Student: What is the target, and where does the binder sit?

Tutor: It is a YmaF family protein from Aneurinibacillus, possibly just one domain. The binder, a nanobody, sits on a patch of strands and neighboring loops. All the complexes here are models, and every binding outcome is predicted from them, not measured.

Student: Here is the target: MKKNKYHGHDIEFVNSWSRQGPPHRHPYSTETSFDDGHTHLMSGVTSIASGGLDNHVHYYEGTTSFRDGHVHYYRGMTGPAIPLPEGGHIHEFEGQTTFNDGHIHYYRGRTGKGY

And the starting nanobody: QVQLVESGGGLVQAGGSLRLSCAASGNIGDIFLWGWYRQTPGSQRELVATIKYYNNNYAGNTNYVDSVKGRFTISGDNAKNTVYLQMSSLKPEDTAVYYCNLNVFDRRTREVYAYWGQGTQVTVSS

Predicted starting complex, target first:
Amino acid sequence: MKKNKYHGHDIEFVNSWSRQGPPHRHPYSTETSFDDGHTHLMSGVTSIASGGLDNHVHYYEGTTSFRDGHVHYYRGMTGPAIPLPEGGHIHEFEGQTTFNDGHIHYYRGRTGKGY
Amino acid sequence: QVQLVESGGGLVQAGGSLRLSCAASGNIGDIFLWGWYRQTPGSQRELVATIKYYNNNYAGNTNYVDSVKGRFTISGDNAKNTVYLQMSSLKPEDTAVYYCNLNVFDRRTREVYAYWGQGTQVTVSS
């Protein structure tokens, strides 16, 4: 659900012992390793987490693209926030898919910026 | 609500070893990530190591910053809700306040919540 209202930046989320960014999530899109003669695409959006450059992480899960007659499933947690020179941040991730159709795939990637 | 309690810091000579521990109170569920971070005065907090827990075990991903690879080992003990950082071949540049971090995925809200310890000082004398 998109917000339809403007709020003052960060003032409603400031607390007495730390400043944390608002709840947000990150899009991702990557290709798995080439195994059993093919690759799969992985795309989606991470879980919500709160934080800015304070080393927070996100959870992700999904199903790969359909290729060679099957799909794989995946889940994991990202690494901590990585600041971008232009502002905002991203996260790195890596892991392996479920065993389906007699094999697995490995994956790694970077998210897009949070929203 | 989760609280983290760190222990094991102190003063040690270069080349020595220390083991840091961090215990979580309360229920941390079945999908979470432990981290150790360190910070020196005037610097940003640096990730040292992480270890993930899912599929009912700690099998798989540990990550280390390059400067500690081969010298530090992160491990978890789910029966004690505790993460460890075994530090060996310590160098003066490892001197820092070390912070325990825990990120927990809540299946009901589908959000990740972060918890931090208060830090423990490690000082490596030359």

Numbering runs sequentially along each chain, not by an antibody scheme. What does the nanobody change Y54P do?

Tutor: Predicted binding is reduced relative to the start, our incumbent, or best design so far. Y54 in CDR2 only grazes target R75, yet with proline the nanobody has no reliable placement. Proline may restrict the loop's shape.

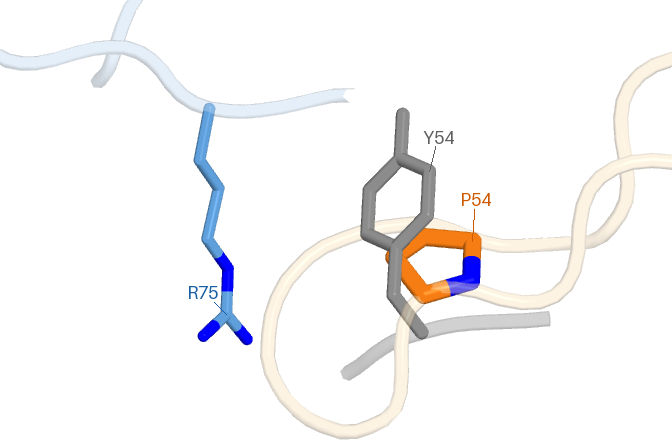
Y54P beside target R75, with the old side chain gray, the new one orange and target residues blue. Each close-up shows one of several predicted models, with close polar atoms joined by dashes; the text goes by what most predictions agree on, which may be fewer bonds.

Student: What about A114D?

Tutor: It is expected to reduce affinity. A114 in CDR3 has no consistent target contact and the variant's position is uncertain, so contacts don't explain the loss.

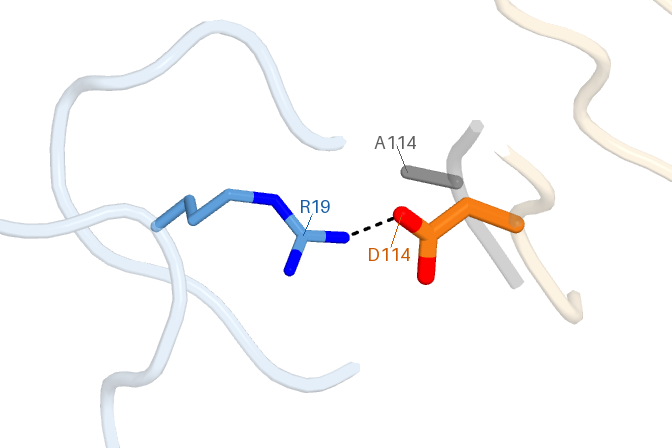
A114D with target R19.

Student: And Y54D?

Tutor: The predicted effect is negative. The light touch on target R75 gives way to an unsettled complex, although aspartate could in principle pair with arginine. Since proline also fares poorly, tyrosine's ring may matter here.

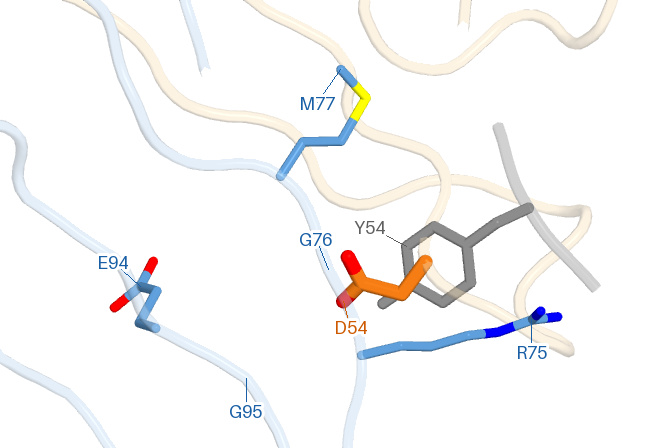
Y54D with target R75, G76, M77 and E94.

Student: How does F32L fare?

Tutor: This variant is less likely to bind, by the model. F32 in CDR1 just brushes target M77, and leucine leaves no dependable binding arrangement. Perhaps the larger ring supports the loop.

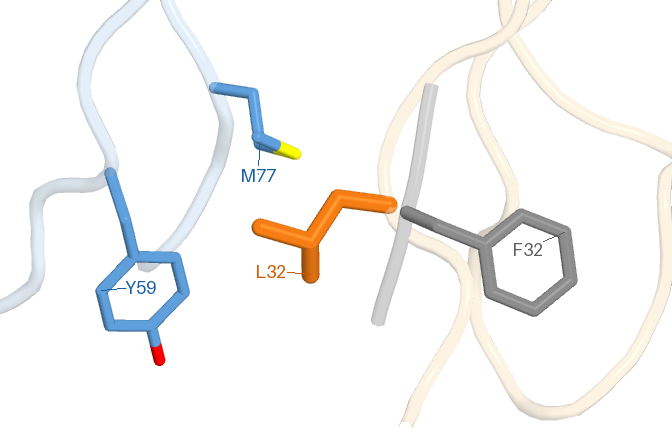
F32L with target Y59 and M77.

Student: What happens with F105G?

Tutor: Predicted binding is about unchanged, so the incumbent stays. F105 in CDR3 rests against target Y59, whereas glycine only skims target M77. The nanobody shifts, losing its CDR1 packing on target Y59 and M77 and a hydrogen bond to target R75. New contacts with target G95, Q96 and R75 may compensate.

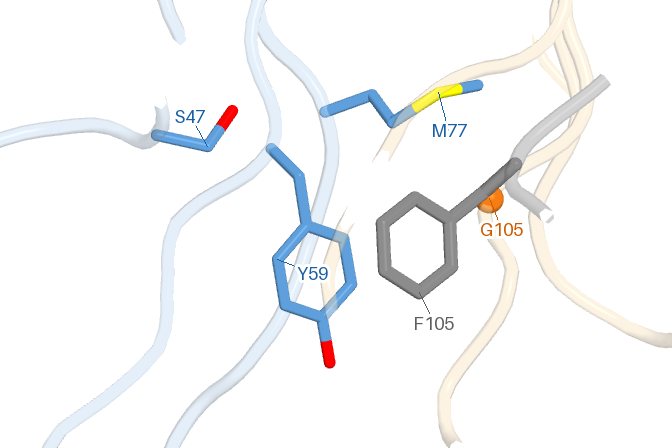
F105G with target S47, Y59 and M77.

Student: And R110K?

Tutor: The predicted effect is roughly neutral, and the change is not kept. R110 in CDR3 forms a salt bridge with target E61, while lysine merely brushes target S47 and I48. That bridge appears dispensable.

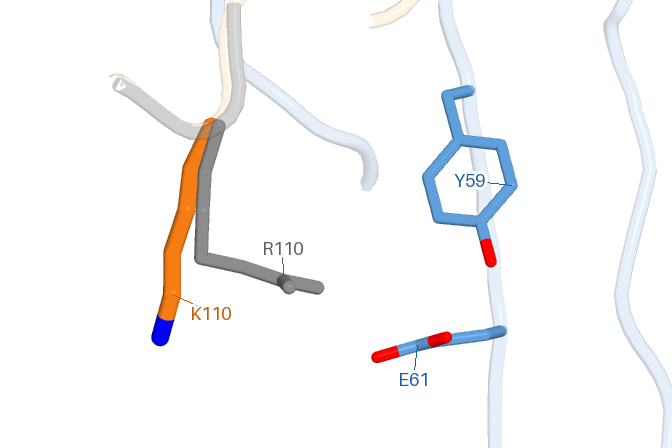
R110K with target Y59 and E61.

Student: What does E111D do?

Tutor: It is predicted to destabilize the complex. E111 in CDR3 lies against target I48, and the aspartate variant cannot be placed reliably. The charge is the same, so glutamate's extra methylene may be what reaches that hydrophobic side chain.

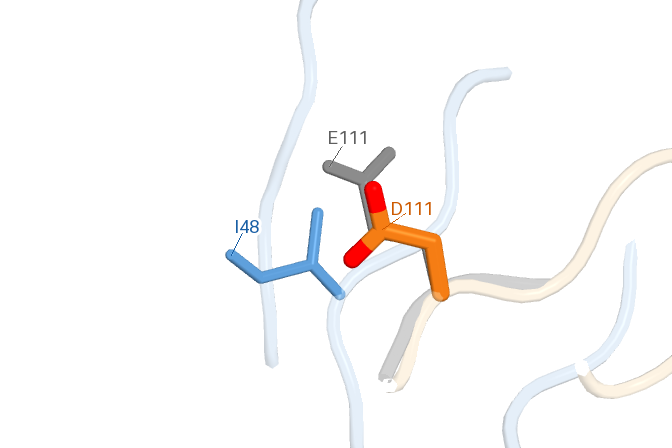
E111D with target I48.

Student: How about F105Y?

Tutor: Predicted binding is improved, making this the incumbent. The ring still meets target Y59 and now also reaches target S47, a polar neighbor that plausibly suits the added hydroxyl. The gain comes despite losing the bridge to target E61 and some packing on target M77 and P80.

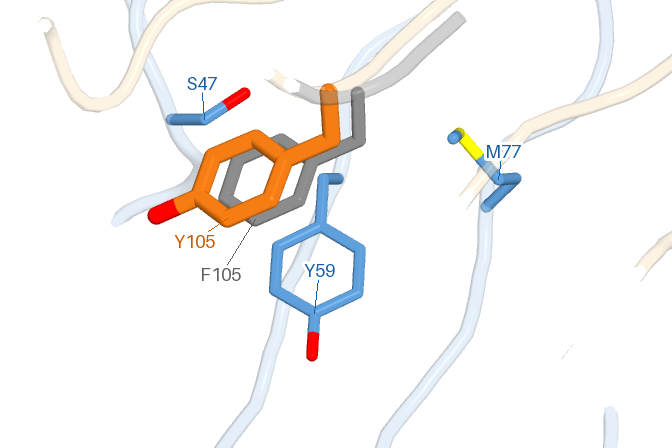
F105Y with target S47, Y59 and M77.

Student: What about Y105V/E111F?

Tutor: Predicted binding is sharply reduced. In the incumbent, Y105 meets target S47 and Y59, and E111 meets target I48; the variant has no trustworthy placement. Valine may be too short or phenylalanine too bulky, but their effects cannot be separated.

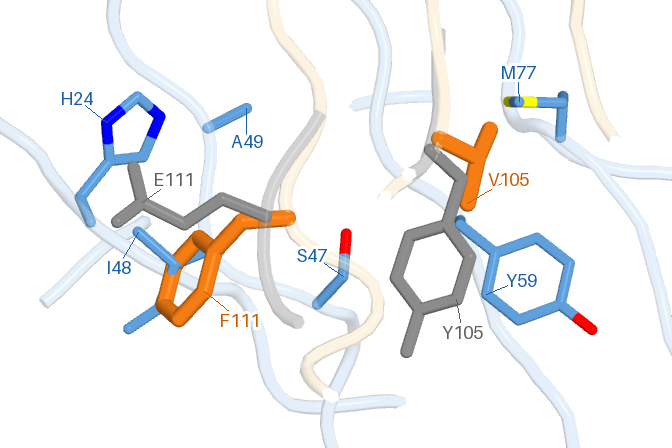
Y105V/E111F with target S47, I48, Y59 and M77.

Student: And N55E/N56I?

Tutor: The pair is expected to enhance affinity, and both changes join the incumbent. In CDR2, nanobody N55 only grazes target R75 at this stage, and N56 has no regular partner. Now E55 forms a salt bridge with that arginine, while I56 nestles against target Y74, R75 and T98. The nanobody shifts, and its R110 gains a backbone hydrogen bond with target I48. Charge pairing and nonpolar packing could both contribute.

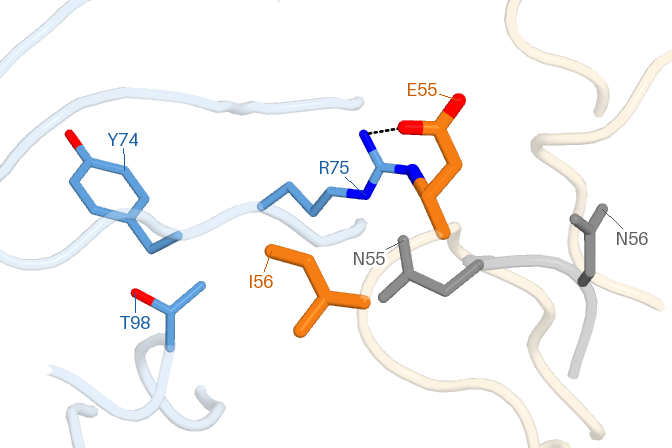
N55E/N56I with target Y74, R75 and T98.

Student: How does Y105R fare?

Tutor: The predicted effect is strongly negative. Arginine keeps touching target Y59 and even hydrogen-bonds to it, but loses target S47. The nanobody moves, giving up contacts with target M77 and T98 and the bond from its R110 to target I48. A flexible, charged chain seems a poor substitute for the ring.

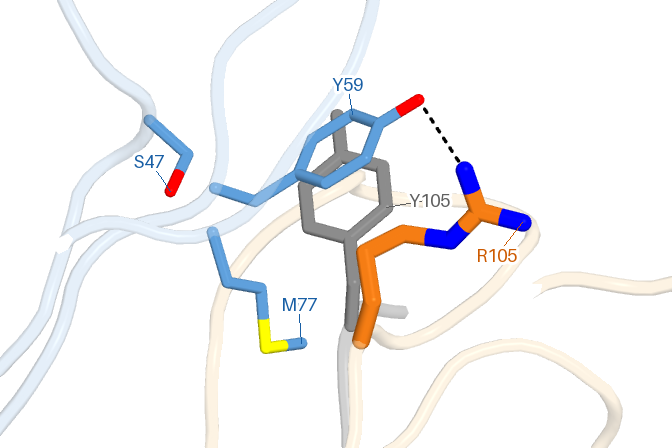
Y105R with target S47, Y59 and M77.

Student: What happens with Y54R/N103I?

Tutor: By the model, it is much less likely to bind. The incumbent's Y54 lies against target G76 and M77, and its N103, in CDR3, against target V57. The variant finds no convincing fit. Arginine might be repelled by target R75, or branched isoleucine might fit badly, but neither is tested alone.

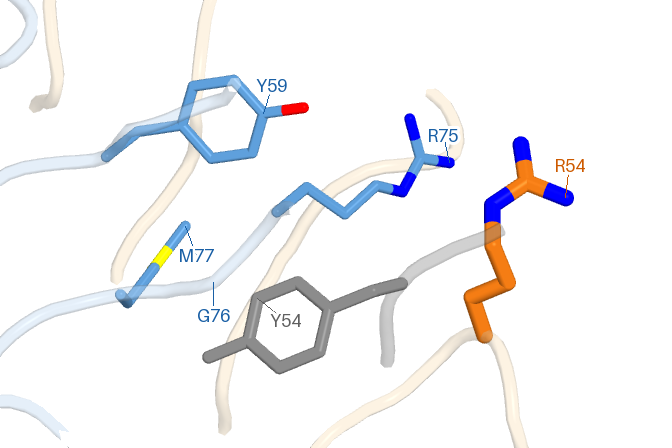
Y54R with target Y59, R75, G76 and M77.

Student: And F32L/N103S?

Tutor: Expected affinity falls steeply. F32 brushes target M77 and N103 meets target V57 in the incumbent, while the variant's contacts are uncertain. F32L alone is unfavorable in the starting design, so serine's share of the loss is unclear.

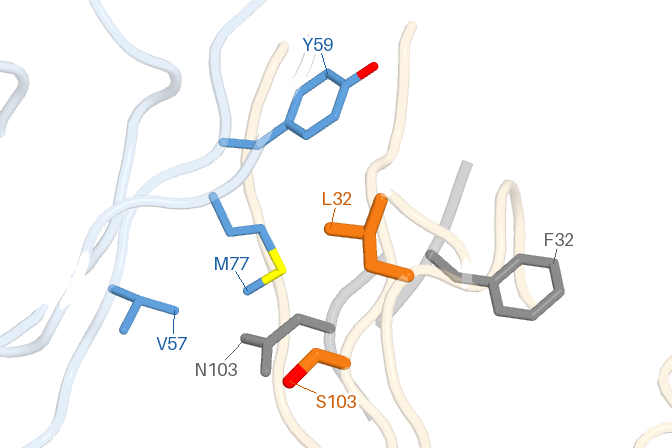
F32L/N103S with target V57, Y59 and M77.

Student: What does I56Q do?

Tutor: It reduces predicted binding. Isoleucine sits against target Y74, R75 and T98, whereas glutamine holds no lasting contact and the nanobody shifts. With E55 still present, this suggests that nonpolar packing at position 56 contributes in its own right.

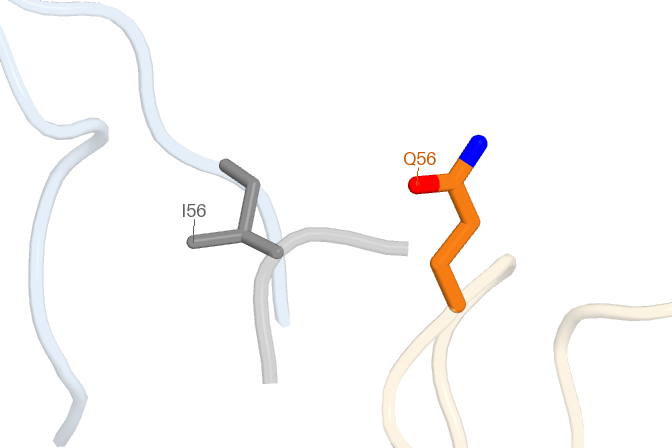
I56Q, with no target residue near enough to be drawn.

Student: How about N103H/Y105F?

Tutor: It is predicted to destabilize the complex greatly. Histidine keeps the contact with target V57 and adds a hydrogen bond to the backbone of target N55, while phenylalanine keeps target Y59 but loses S47. The shifted nanobody gains further bonds to target N55, and its R110 trades the backbone bond with target I48 for the E61 bridge. Undoing F105Y probably costs something, but the contacts don't explain so large a drop.

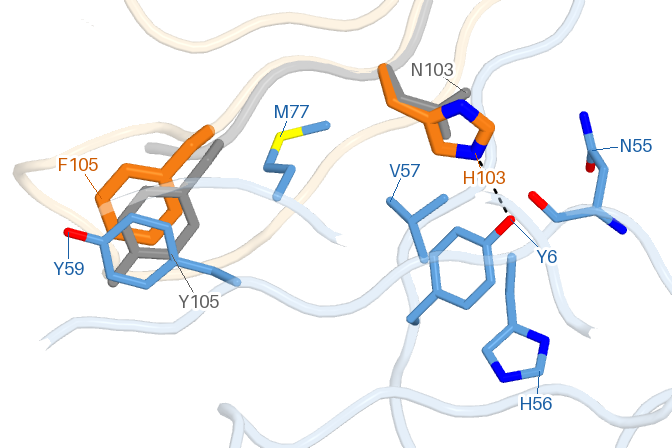
N103H/Y105F with target N55, V57, Y59 and M77.

Student: And K52F?

Tutor: The predicted effect is positive, and this variant becomes the incumbent. K52 in CDR2 bonds to the backbone of target M77 at the start, but by now has no stable partner. Phenylalanine fits against target Y59, R75, G76 and M77, where aromatic and aliphatic surfaces probably suit a flat ring. As the nanobody adjusts, its Y54 moves from target G76 and M77 to R75, and framework N63 hydrogen-bonds to target E94.

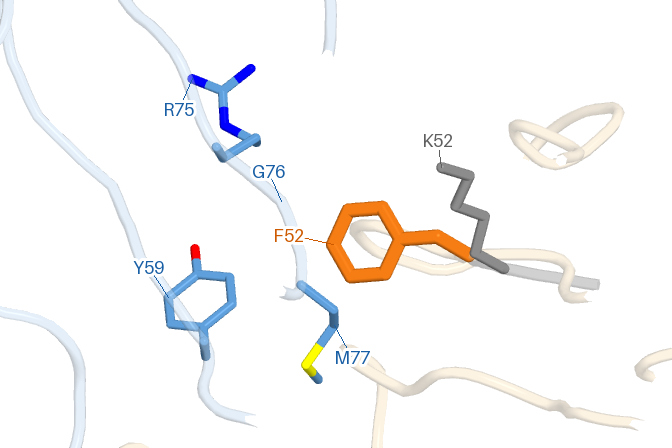
K52F with target Y59, R75, G76 and M77.

Student: Which design is best overall?

Tutor: The one carrying K52F/N55E/N56I/F105Y, with predicted binding much improved over the start and a confidently modelled interface. Its sequence is: QVQLVESGGGLVQAGGSLRLSCAASGNIGDIFLWGWYRQTPGSQRELVATIFYYEINYAGNTNYVDSVKGRFTISGDNAKNTVYLQMSSLKPEDTAVYYCNLNVYDRRTREVYAYWGQGTQVTVSS

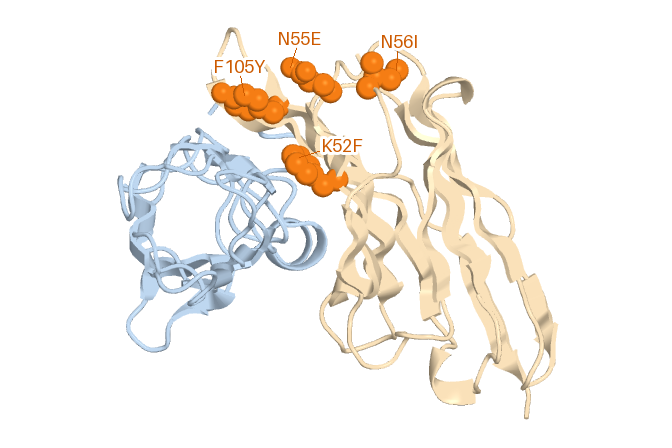
The final complex, with the target pale blue, the nanobody pale orange and side chains that differ from the start as orange spheres.

Student: So what does this target want from a binder?

Tutor: The predictions favor aromatic and nonpolar side chains around target Y59, R75 and M77. Nanobody F52 spans that patch, flanked by I31, L33 and Y54, while Y105 links target Y59 to S47. Along the neighboring loop, nanobody R110 and V112 make backbone hydrogen bonds with target I48, and E111 leans on it. Nanobody N103 covers target V57, and the framework meets target N55, P80 and E94.

They also favor E55 with I56 in CDR2, although neither the salt bridge nor the isoleucine's packing is among the final complex's steady contacts, so their role there is less certain.

In the nanobody, they disfavor proline or aspartate at 54, leucine at 32, glutamine at 56, arginine at 105, and aspartate at 111 or 114. Replacing N103 also fares badly, though always alongside another change. Extra hydrogen bonds or salt bridges do not by themselves ensure better predicted binding, so avoid gaining them at the expense of packing or backbone pairing.